Designing an antibody Fv against NimR

The antibody covers a mostly helical surface on the AraC/XylS-type helix-turn-helix domain of NimR, a transcriptional regulator from Escherichia coli. This surface mixes methionines and phenylalanines with charged side chains and takes in a short loop.

The target sequence is: PKIRTMVEMMAKGPVEWGALGQWAGFFAMSERNLARLIVKETGLSFRQWRQQLQLIMALQGLVKGDTVQKVAHTLGYDSTTAFITMFKKGLGQTPGRYIAR

The starting antibody is: VH: DVQLQESGPSLVKPSQTLSLTCSVTGDSDTDDGWSWIRKFPGNRLEYMGYVHDDGSARYNPSLKSRISITRDTSKNQYYLDLNSVTTEDTATYYCANGNGDYWGQGTLVTVSA VL: DIVLTQSPATLSVTPGNSVSLSCRASQSISLGLHWYQQKSHESPRLLIKYADILQSGIPSRFRGRGRGTRFRLSINSVETEDFGMYFCQQVFNNKYTFGGGTKLEIK

A model of the two together, with the target as the first chain:
């Protein structure tokens, strides 16, 4: 349930992409135990899991028709180039090429 | 399911220490913070603080010099000590899990000479 | 300190009508707001977590909304069991502050 709650809150905007400590505070948990729960439930560290969510949300925005620039901004990237690099590393193709398929 | 029950004295004299116990039964893999909340006459709620399973605690700053929240993991019990009480500490005291899903029934503590 | 201001202090309503209760934070708390109901002689009951997440077992007539500093709890078609006190609570920082409450009473 806590992992589901994090996904639901993150989906509501970029301000909700906070550090693990803020999430632990929301749940009244220690950071250590929240980190352990995330690994137990997902098999991934918090950083890895958060990155995968960013990729999923990027795809959702691109399919909806948002520009690459808008998607990068929504996910908190300072530059479109940095976002494109992250996206290509994660999915093997640039955002534009991935959507064209 | 998790159940919580407060226990302790219902009457405490001013200047003494109020000591309460929260007994927790049931199993929750994801809860590791346990808190105390009190309700004053007039329906005002005050979050007092909480303790994690690792023993670390966080307190409401307005109570920080007087409050201690501790745990005994072997007994699955959580404790509130509030020092130097006055009549203004008269309240119903609740224990709860950190995120507020489960609450005890509450115990009224009166501070009177 | 984060202060939560609930309004109105008392809200009188005829069963069947809808109401909206307000909670305003003195600074942004993002989505970090819970709503509780407390009836006479009962412990608080969690209704809504994180502004708008309805808890299991809570009727769908309850709905939360808001972000930042302004939050509302709506009850569509109030039923007789809904009368009592309603509290908001911020969970953004470790004071976990409660609002002063709104009493929902029969008109």
């Amino acid at each position: 349930p806590k992992i589901r709650t994090m996904v639901e809150m993150m989906a509501k905007g970029p301000v909700e992409w906070g550090a693990l400590g803020q999430w632990a505070g929301f749940f009244a948990m220690s950071e250590r135990n929240l980190a352990r729960l995330i690994v137990k439930e997902t098999g991934l560290s918090f950083r890895q899991w958060r990155q995968q969510l960013q990729l999923i949300m990027a795809l959702q925005g691109l399919v909806k028709g948002d520009t690459v620039q808008k998607v990068a901004h929504t996910l908190g990237y300072d530059s479109t180039t940095a976002f494109i690099t992250m996206f290509k590393k994660g999915l093997g193709q640039t955002p534009g090429r991935y959507i064209a398929r | 399911d998790v159940q919580l029950q407060e226990s302790g004295p219902s009457l405490v004299k001013p200047s003494q220490t109020l000591s309460l116990t929260c007994s927790v039964t049931g199993d929750s893999d994801t809860d590791d913070g346990w808190s105390w909340i009190r309700k004053f006459p007039g329906n005002r709620l005050e979050y007092m603080g909480y303790v994690h399973d690792d023993g670390s605690a966080r307190y409401n700053p307005s109570l920080k010099s007087r409050i201690s929240i501790t745990r005994d993991t072997s007994k699955n019990q959580y404790y509130l000590d509030l020092n130097s009480v006055t009549t203004e500490d008269t309240a119903t005291y609740y224990c709860a899990n950190g995120n507020g899903d489960y609450w005890g029934q509450g115990t009224l503590v009166t501070v009177s000479a | 300190d984060i202060v939560l201001t609930q309004s109105p202090a008392t809200l009188s309503v005829t069963p069947g009508n809808s109401v909206s209760l307000s909670c305003r934070a003195s600074q942004s708390i993002s989505l970090g707001l819970h709503w509780y109901q407390q009836k006479s002689h009962e412990s608080p009951r969690l209704l809504i977590k994180y502004a708008d997440i309805l808890q299991s077992g809570i009727p769908s007539r309850f709905r939360g909304r808001g972000r930042g500093t302004r939050f509302r709890l709506s009850i569509n078609s109030v039923e007789t069991e809904d009368f009592g006190m309603y509290f908001c609570q911020q969970v953004f920082n470790n004071k976990y502050t409660f609002g002063g409450g709104t009493k929902l009473e029969i008109k």

All structures and effects described here come from computer prediction, and none rests on a binding measurement. Residues are numbered sequentially along each chain, not by an antibody scheme. Each variant is made from the template, the best design so far, and compared with it.

What do heavy-chain T30N and G98N do together with light-chain Y96F? The threonine hydrogen-bonds to target K2 and touches target L37, the glycine grazes target A28, and the tyrosine hydrogen-bonds to the backbone of target G25.

Prediction: The set is computed to be strongly unfavorable. The antibody can no longer be placed reliably on the target. Losing the tyrosine hydroxyl or crowding the glycine's site could matter, but neither effect is isolated.

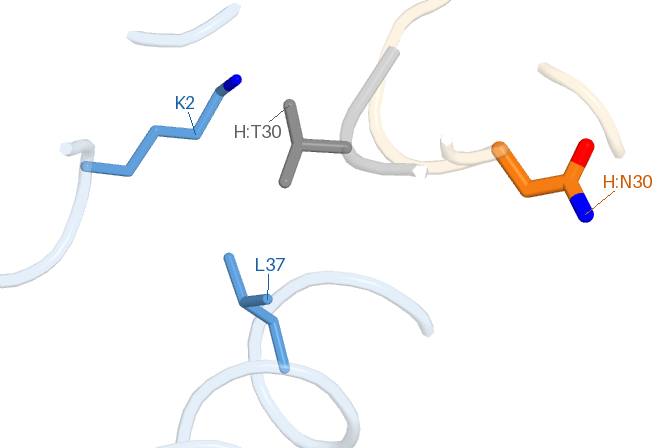
Heavy-chain T30N is overlaid on the template's pose, with the old side chain gray, the new one orange, and target K2 and L37 blue. These views use one predicted model apiece and draw its polar contacts as dashes; the description keeps to bonds found in a majority of the models.

How do heavy-chain G98S and N99E fare with light-chain I53Y? The old contacts are all faint: the glycine with target A28, the asparagine with target F26, F27 and A28, and the isoleucine with target T5, E8 and K12.

Prediction: This variant is superior by the score and becomes the template. Heavy-chain E99 forms a salt bridge with target K2. Light-chain Y53 lies against target E8 and M9 and hydrogen-bonds to that glutamate, while heavy-chain S98 stays marginal. The charge pair and the broader aromatic contact are both plausible contributors.

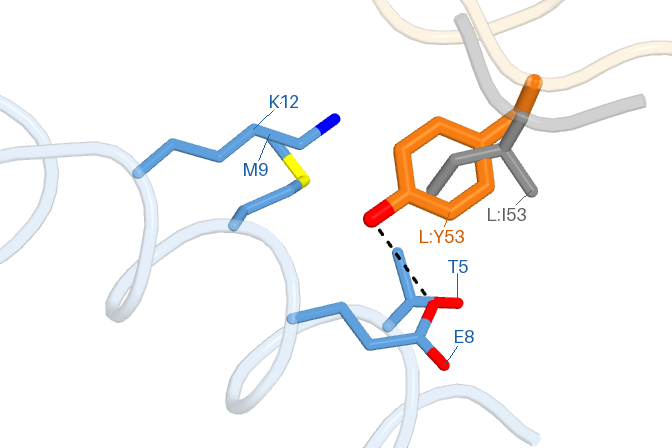
Light-chain I53Y appears with target T5, E8, M9 and K12.

What follows from heavy-chain H52M with light-chain L31Y? The histidine touches and hydrogen-bonds to target N33, and the leucine rests against target M9, K12 and E16.

Prediction: The pair is predicted to be very harmful, and no dependable complex emerges. Methionine probably cannot replace the histidine's hydrogen bond, and tyrosine may be too bulky for the leucine's place.

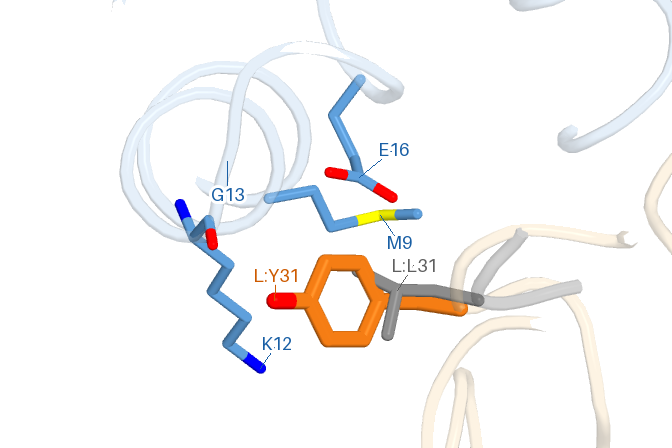
Light-chain L31Y is overlaid on the template's pose near target M9, K12, G13 and E16.

What about light-chain Y96N alone? The tyrosine hydrogen-bonds to the backbone of target G25 and leans on target A28.

Prediction: By the score, this swap is far inferior. The antibody's position becomes uncertain. Asparagine can also donate a hydrogen bond, but it is probably too short to reach the same backbone.

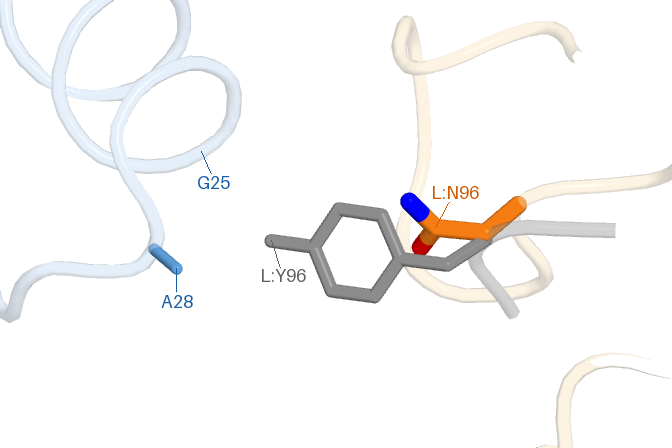
Light-chain Y96N is drawn beside target G25 and A28.

How does the template respond to light-chain Y50K and Y53H? The first tyrosine covers target T5, M9, F26 and F27 and hydrogen-bonds to the F26 backbone. The second contacts target E8 and M9.

Prediction: The change is computed to be highly unfavorable, leaving no trustworthy arrangement of the complex. Lysine likely suits this largely nonpolar patch poorly, though the smaller histidine ring may share the blame.

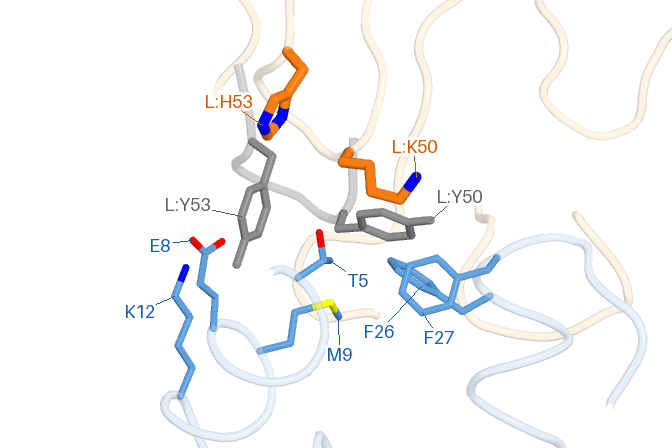
Light-chain Y50K and Y53H are shown with target T5, E8, M9, K12, F26 and F27.

What happens with heavy-chain S98L and light-chain Y53A? The serine only brushes target A28, whereas the tyrosine touches target E8 and M9 and hydrogen-bonds to the former.

Prediction: Together they are predicted to be severely harmful. The modelled complex is too uncertain to read contacts from. Alanine gives up both ring and hydroxyl, and leucine may overfill a tight space.

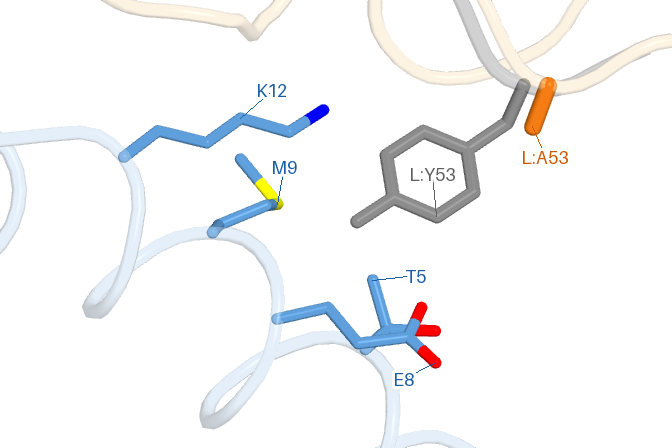
Light-chain Y53A is overlaid on the template's pose beside target T5, E8, M9 and K12.

What if heavy-chain D32G joins light-chain Y50R and Y53R? In this template the aspartate just reaches target M29, and the tyrosines span target T5, E8, M9, F26 and F27.

Prediction: The variant is markedly inferior by the score and has no reliable placement. Although arginine could pair with target E8, two flexible, charged side chains probably replace the rings poorly. The glycine may also loosen its loop.

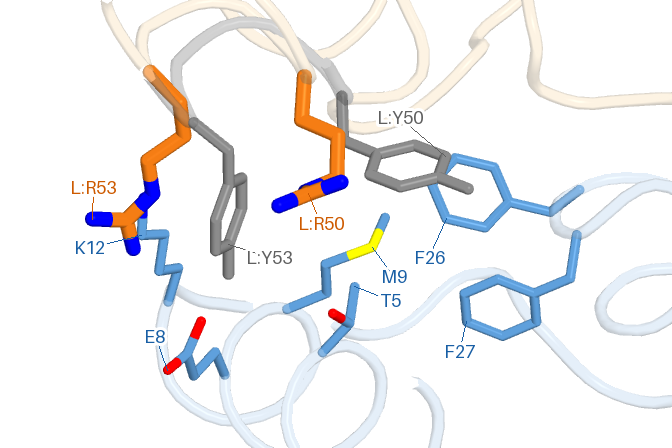
Light-chain Y50R and Y53R appear with target T5, E8, M9, K12, F26 and F27.

What comes of heavy-chain Y50G with light-chain Y96R? Both tyrosines touch target A28, and the light-chain one hydrogen-bonds to the backbone of target G25.

Prediction: The pair is computed to be favorable, and both swaps enter the template. Light-chain R96 keeps the backbone bond, while heavy-chain G50 makes no lasting contact. Heavy-chain H52 now touches target S30, heavy-chain R58 hydrogen-bonds to the backbone of target M29, and light-chain Y53 reaches target T5. Removing the rings may let the target loop settle closer.

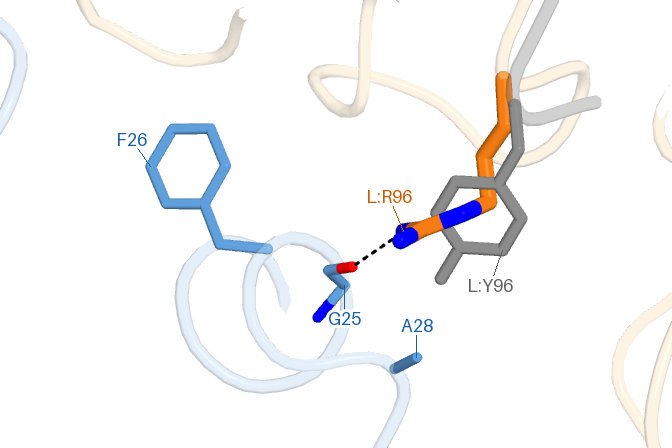
Light-chain Y96R is shown near target G25, F26 and A28.

How does heavy-chain D54H fare with light-chain L31R and R96F? The aspartate hydrogen-bonds to target S30 and forms a salt bridge with target R32. The leucine touches target M9, K12 and E16, and the arginine bonds to the backbone of target G25.

Prediction: This combination is predicted to be very harmful, with no credible docking. Phenylalanine cannot donate the backbone hydrogen bond, histidine removes a negative charge, and target K12 may repel the new arginine. Any of these could contribute.

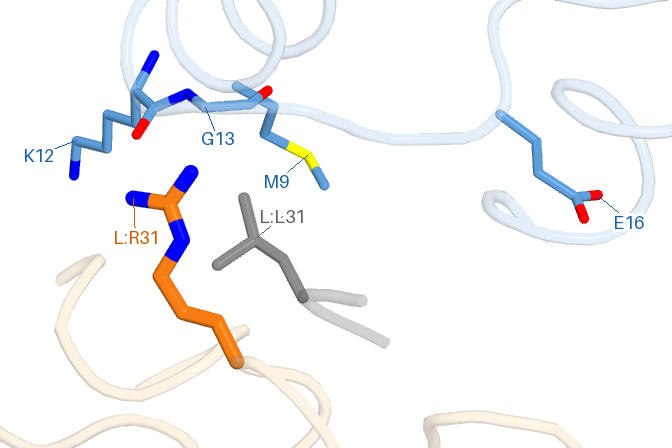
Light-chain L31R is drawn with target M9, K12, G13 and E16.

What does heavy-chain H52L do by itself? The histidine now lies against target M29 and S30.

Prediction: Leucine is inferior by the score. It touches target A28 instead, and its neighbors rearrange. Heavy-chain D53 gains hydrogen bonds to target S30 and N33, but heavy-chain D54 and R58 lose theirs to target S30 and M29. The polar ring seems better at keeping this antibody loop aligned.

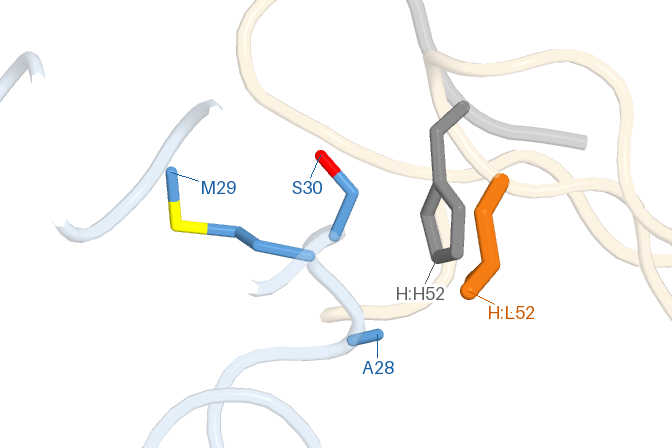
Heavy-chain H52L appears beside target A28, M29 and S30.

What is the effect of light-chain V91F? The valine only skims target G25 and F26.

Prediction: The swap is computed to be strongly unfavorable, and the binding arrangement becomes doubtful. A faint contact need not mean spare room, and the larger ring probably crowds the target or neighboring antibody loops.

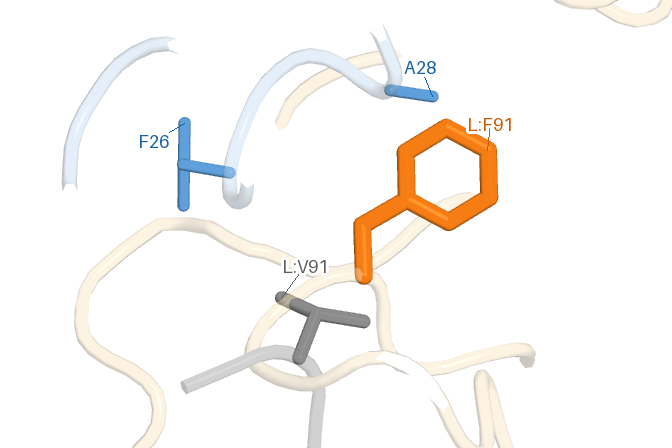
Light-chain V91F is shown with target F26 and A28.

What about heavy-chain S98G, which restores the starting residue? The serine has only a glancing contact with target A28.

Prediction: The reversal is predicted to be helpful and is carried forward. Glycine adds no contact itself. However, heavy-chain H52 gains a hydrogen bond to the backbone of target A28, the heavy-chain T30 backbone bonds to target K2, and heavy-chain E99 meets target F27. Glycine's small size or flexibility probably lets these residues settle, which suggests that serine did not drive the earlier gain.

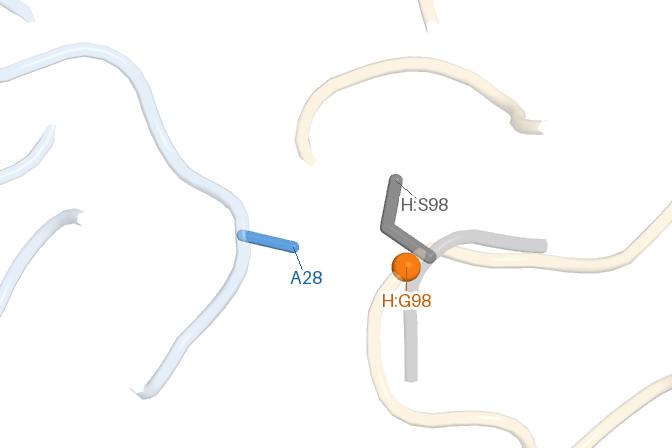
Heavy-chain S98G is drawn next to target A28.

What results from heavy-chain D32H with light-chain G32Y and V91I? The aspartate touches target M29 and hydrogen-bonds to target N33 and the target S30 backbone. The glycine and valine graze target F26, and the valine also target G25.

Prediction: The score marks this variant as far inferior. Both new light-chain residues press against target F26, and the tyrosine also meets target M9. Yet the histidine keeps only the target M29 contact, light-chain F92 lets go of target Q22, and heavy-chain H52 loses its backbone bond. Added bulk may be displacing useful polar contacts.

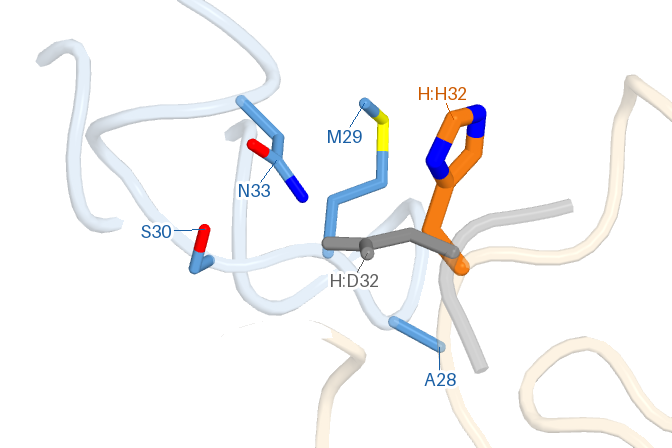
Heavy-chain D32H appears with target A28, M29, S30 and N33.

How does light-chain S30A compare? The serine hydrogen-bonds to target E16.

Prediction: The swap is predicted to be harmless but brings no clear gain, so the template stays. Alanine loses the bond and scarcely reaches target E16. That bond appears dispensable, perhaps because water can replace it.

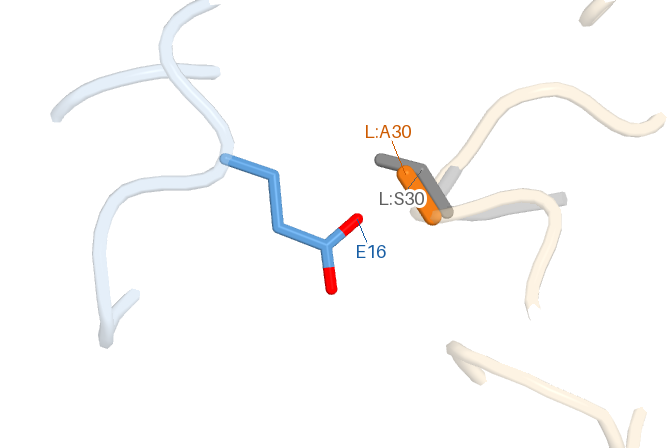
Light-chain S30A is shown beside target E16.

What do heavy-chain G98T and light-chain Y53H do together? The glycine lightly touches target A28, while the tyrosine lies along target E8 and M9 and hydrogen-bonds to the glutamate.

Prediction: They are computed to be very unfavorable. Histidine keeps the target E8 contacts but loses target M9, and threonine remains marginal. Heavy-chain T30 and D32 lose hydrogen bonds, and heavy-chain D31 nears the like-charged target E41. Both the smaller ring and a shifted heavy chain are possible causes.

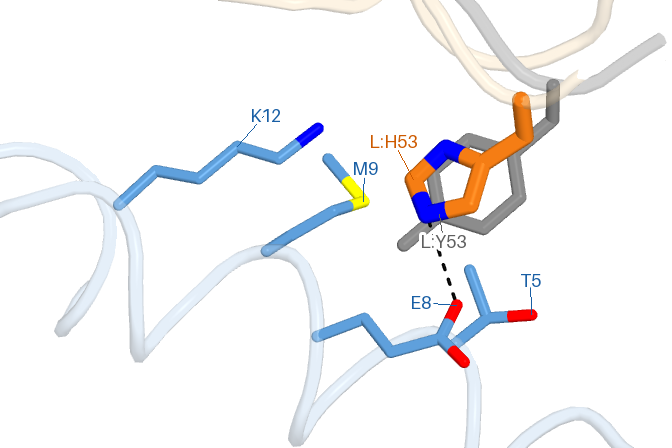
Light-chain Y53H is drawn with target T5, E8, M9 and K12.

What happens with light-chain Y50I alone? The tyrosine spans target T5, M9, F26 and F27 and hydrogen-bonds to the F26 backbone.

Prediction: Isoleucine is predicted to be highly harmful. It touches target M9, W17 and F26 but misses target T5, F27 and the backbone bond. Light-chain L31 and R67 also lose hold of target K12. Nonpolar character alone seems insufficient where a flat ring with a hydroxyl fits.

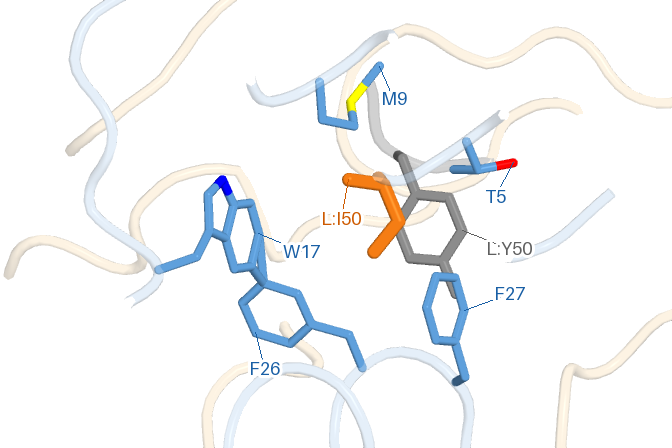
Light-chain Y50I appears among target T5, M9, W17, F26 and F27.

What follows from heavy-chain D54H with light-chain D52S? The first aspartate hydrogen-bonds to target S30, and the second forms a salt bridge with target K12.

Prediction: The pair is inferior by the score. Histidine merely touches target S30, serine offers target K12 a neutral hydrogen bond, and light-chain Y53 loses its bond to target E8. Weaker polar pairing is a likely reason, though neither swap is isolated.

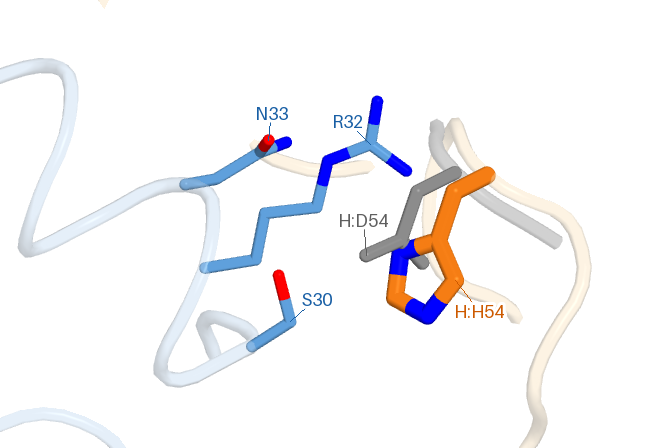
Heavy-chain D54H is shown with target S30, R32 and N33.

How does heavy-chain E99Y fare? The glutamate forms a salt bridge with target K2 and rests against target F27.

Prediction: This swap is computed to be unfavorable. Tyrosine touches and hydrogen-bonds to target K2, but that apparently does not make up for the lost charge pair and target F27 contact.

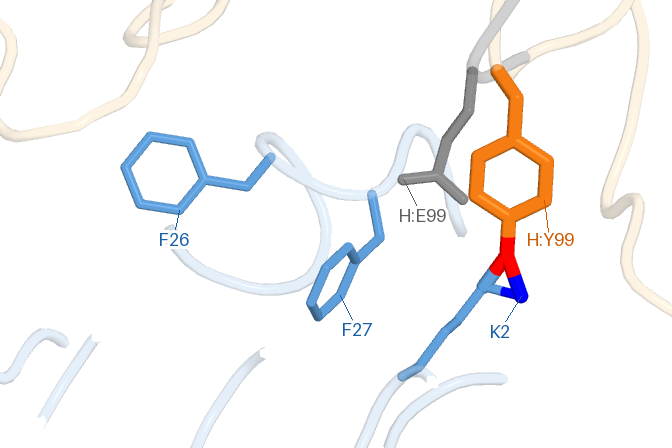
Heavy-chain E99Y is drawn near target K2, F26 and F27.

The best design carries heavy-chain Y50G and N99E with light-chain I53Y and Y96R. It is far superior to the start by the score, and its interface is predicted with confidence.

Its sequence is: VH: DVQLQESGPSLVKPSQTLSLTCSVTGDSDTDDGWSWIRKFPGNRLEYMGGVHDDGSARYNPSLKSRISITRDTSKNQYYLDLNSVTTEDTATYYCANGEGDYWGQGTLVTVSA VL: DIVLTQSPATLSVTPGNSVSLSCRASQSISLGLHWYQQKSHESPRLLIKYADYLQSGIPSRFRGRGRGTRFRLSINSVETEDFGMYFCQQVFNNKRTFGGGTKLEIK

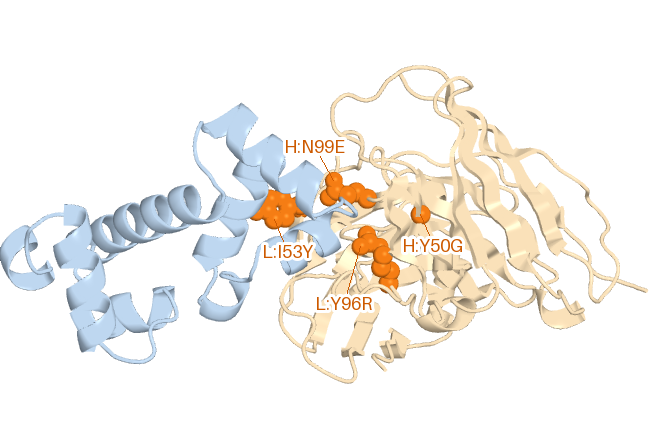
The whole final complex shows the target in pale blue, the antibody in pale orange, and side chains that differ from the start as orange spheres.

What does this target want from a binder? The predictions favor tyrosines at light-chain 50 and 53, covering the patch formed by target T5, E8, M9, F26 and F27, with leucine retained at light-chain 31. They favor acidic partners for the lysines: heavy-chain E99 for target K2 and, less certainly, light-chain D52 for target K12.

Along target G25 to N33, the preferred model relies on hydrogen bonds, many to backbone. These come from a long donor such as arginine at light-chain 96 and from heavy-chain D32, H52, D54 and R58. Glycine is favored at heavy-chain 98, while its value at heavy-chain 50 is seen only alongside light-chain R96. Light-chain 30 tolerates alanine. The predictions argue against adding bulk at heavy-chain 98 or light-chain 91, putting a short side chain at light-chain 96, and trading the tyrosines over the nonpolar patch for charged or smaller residues.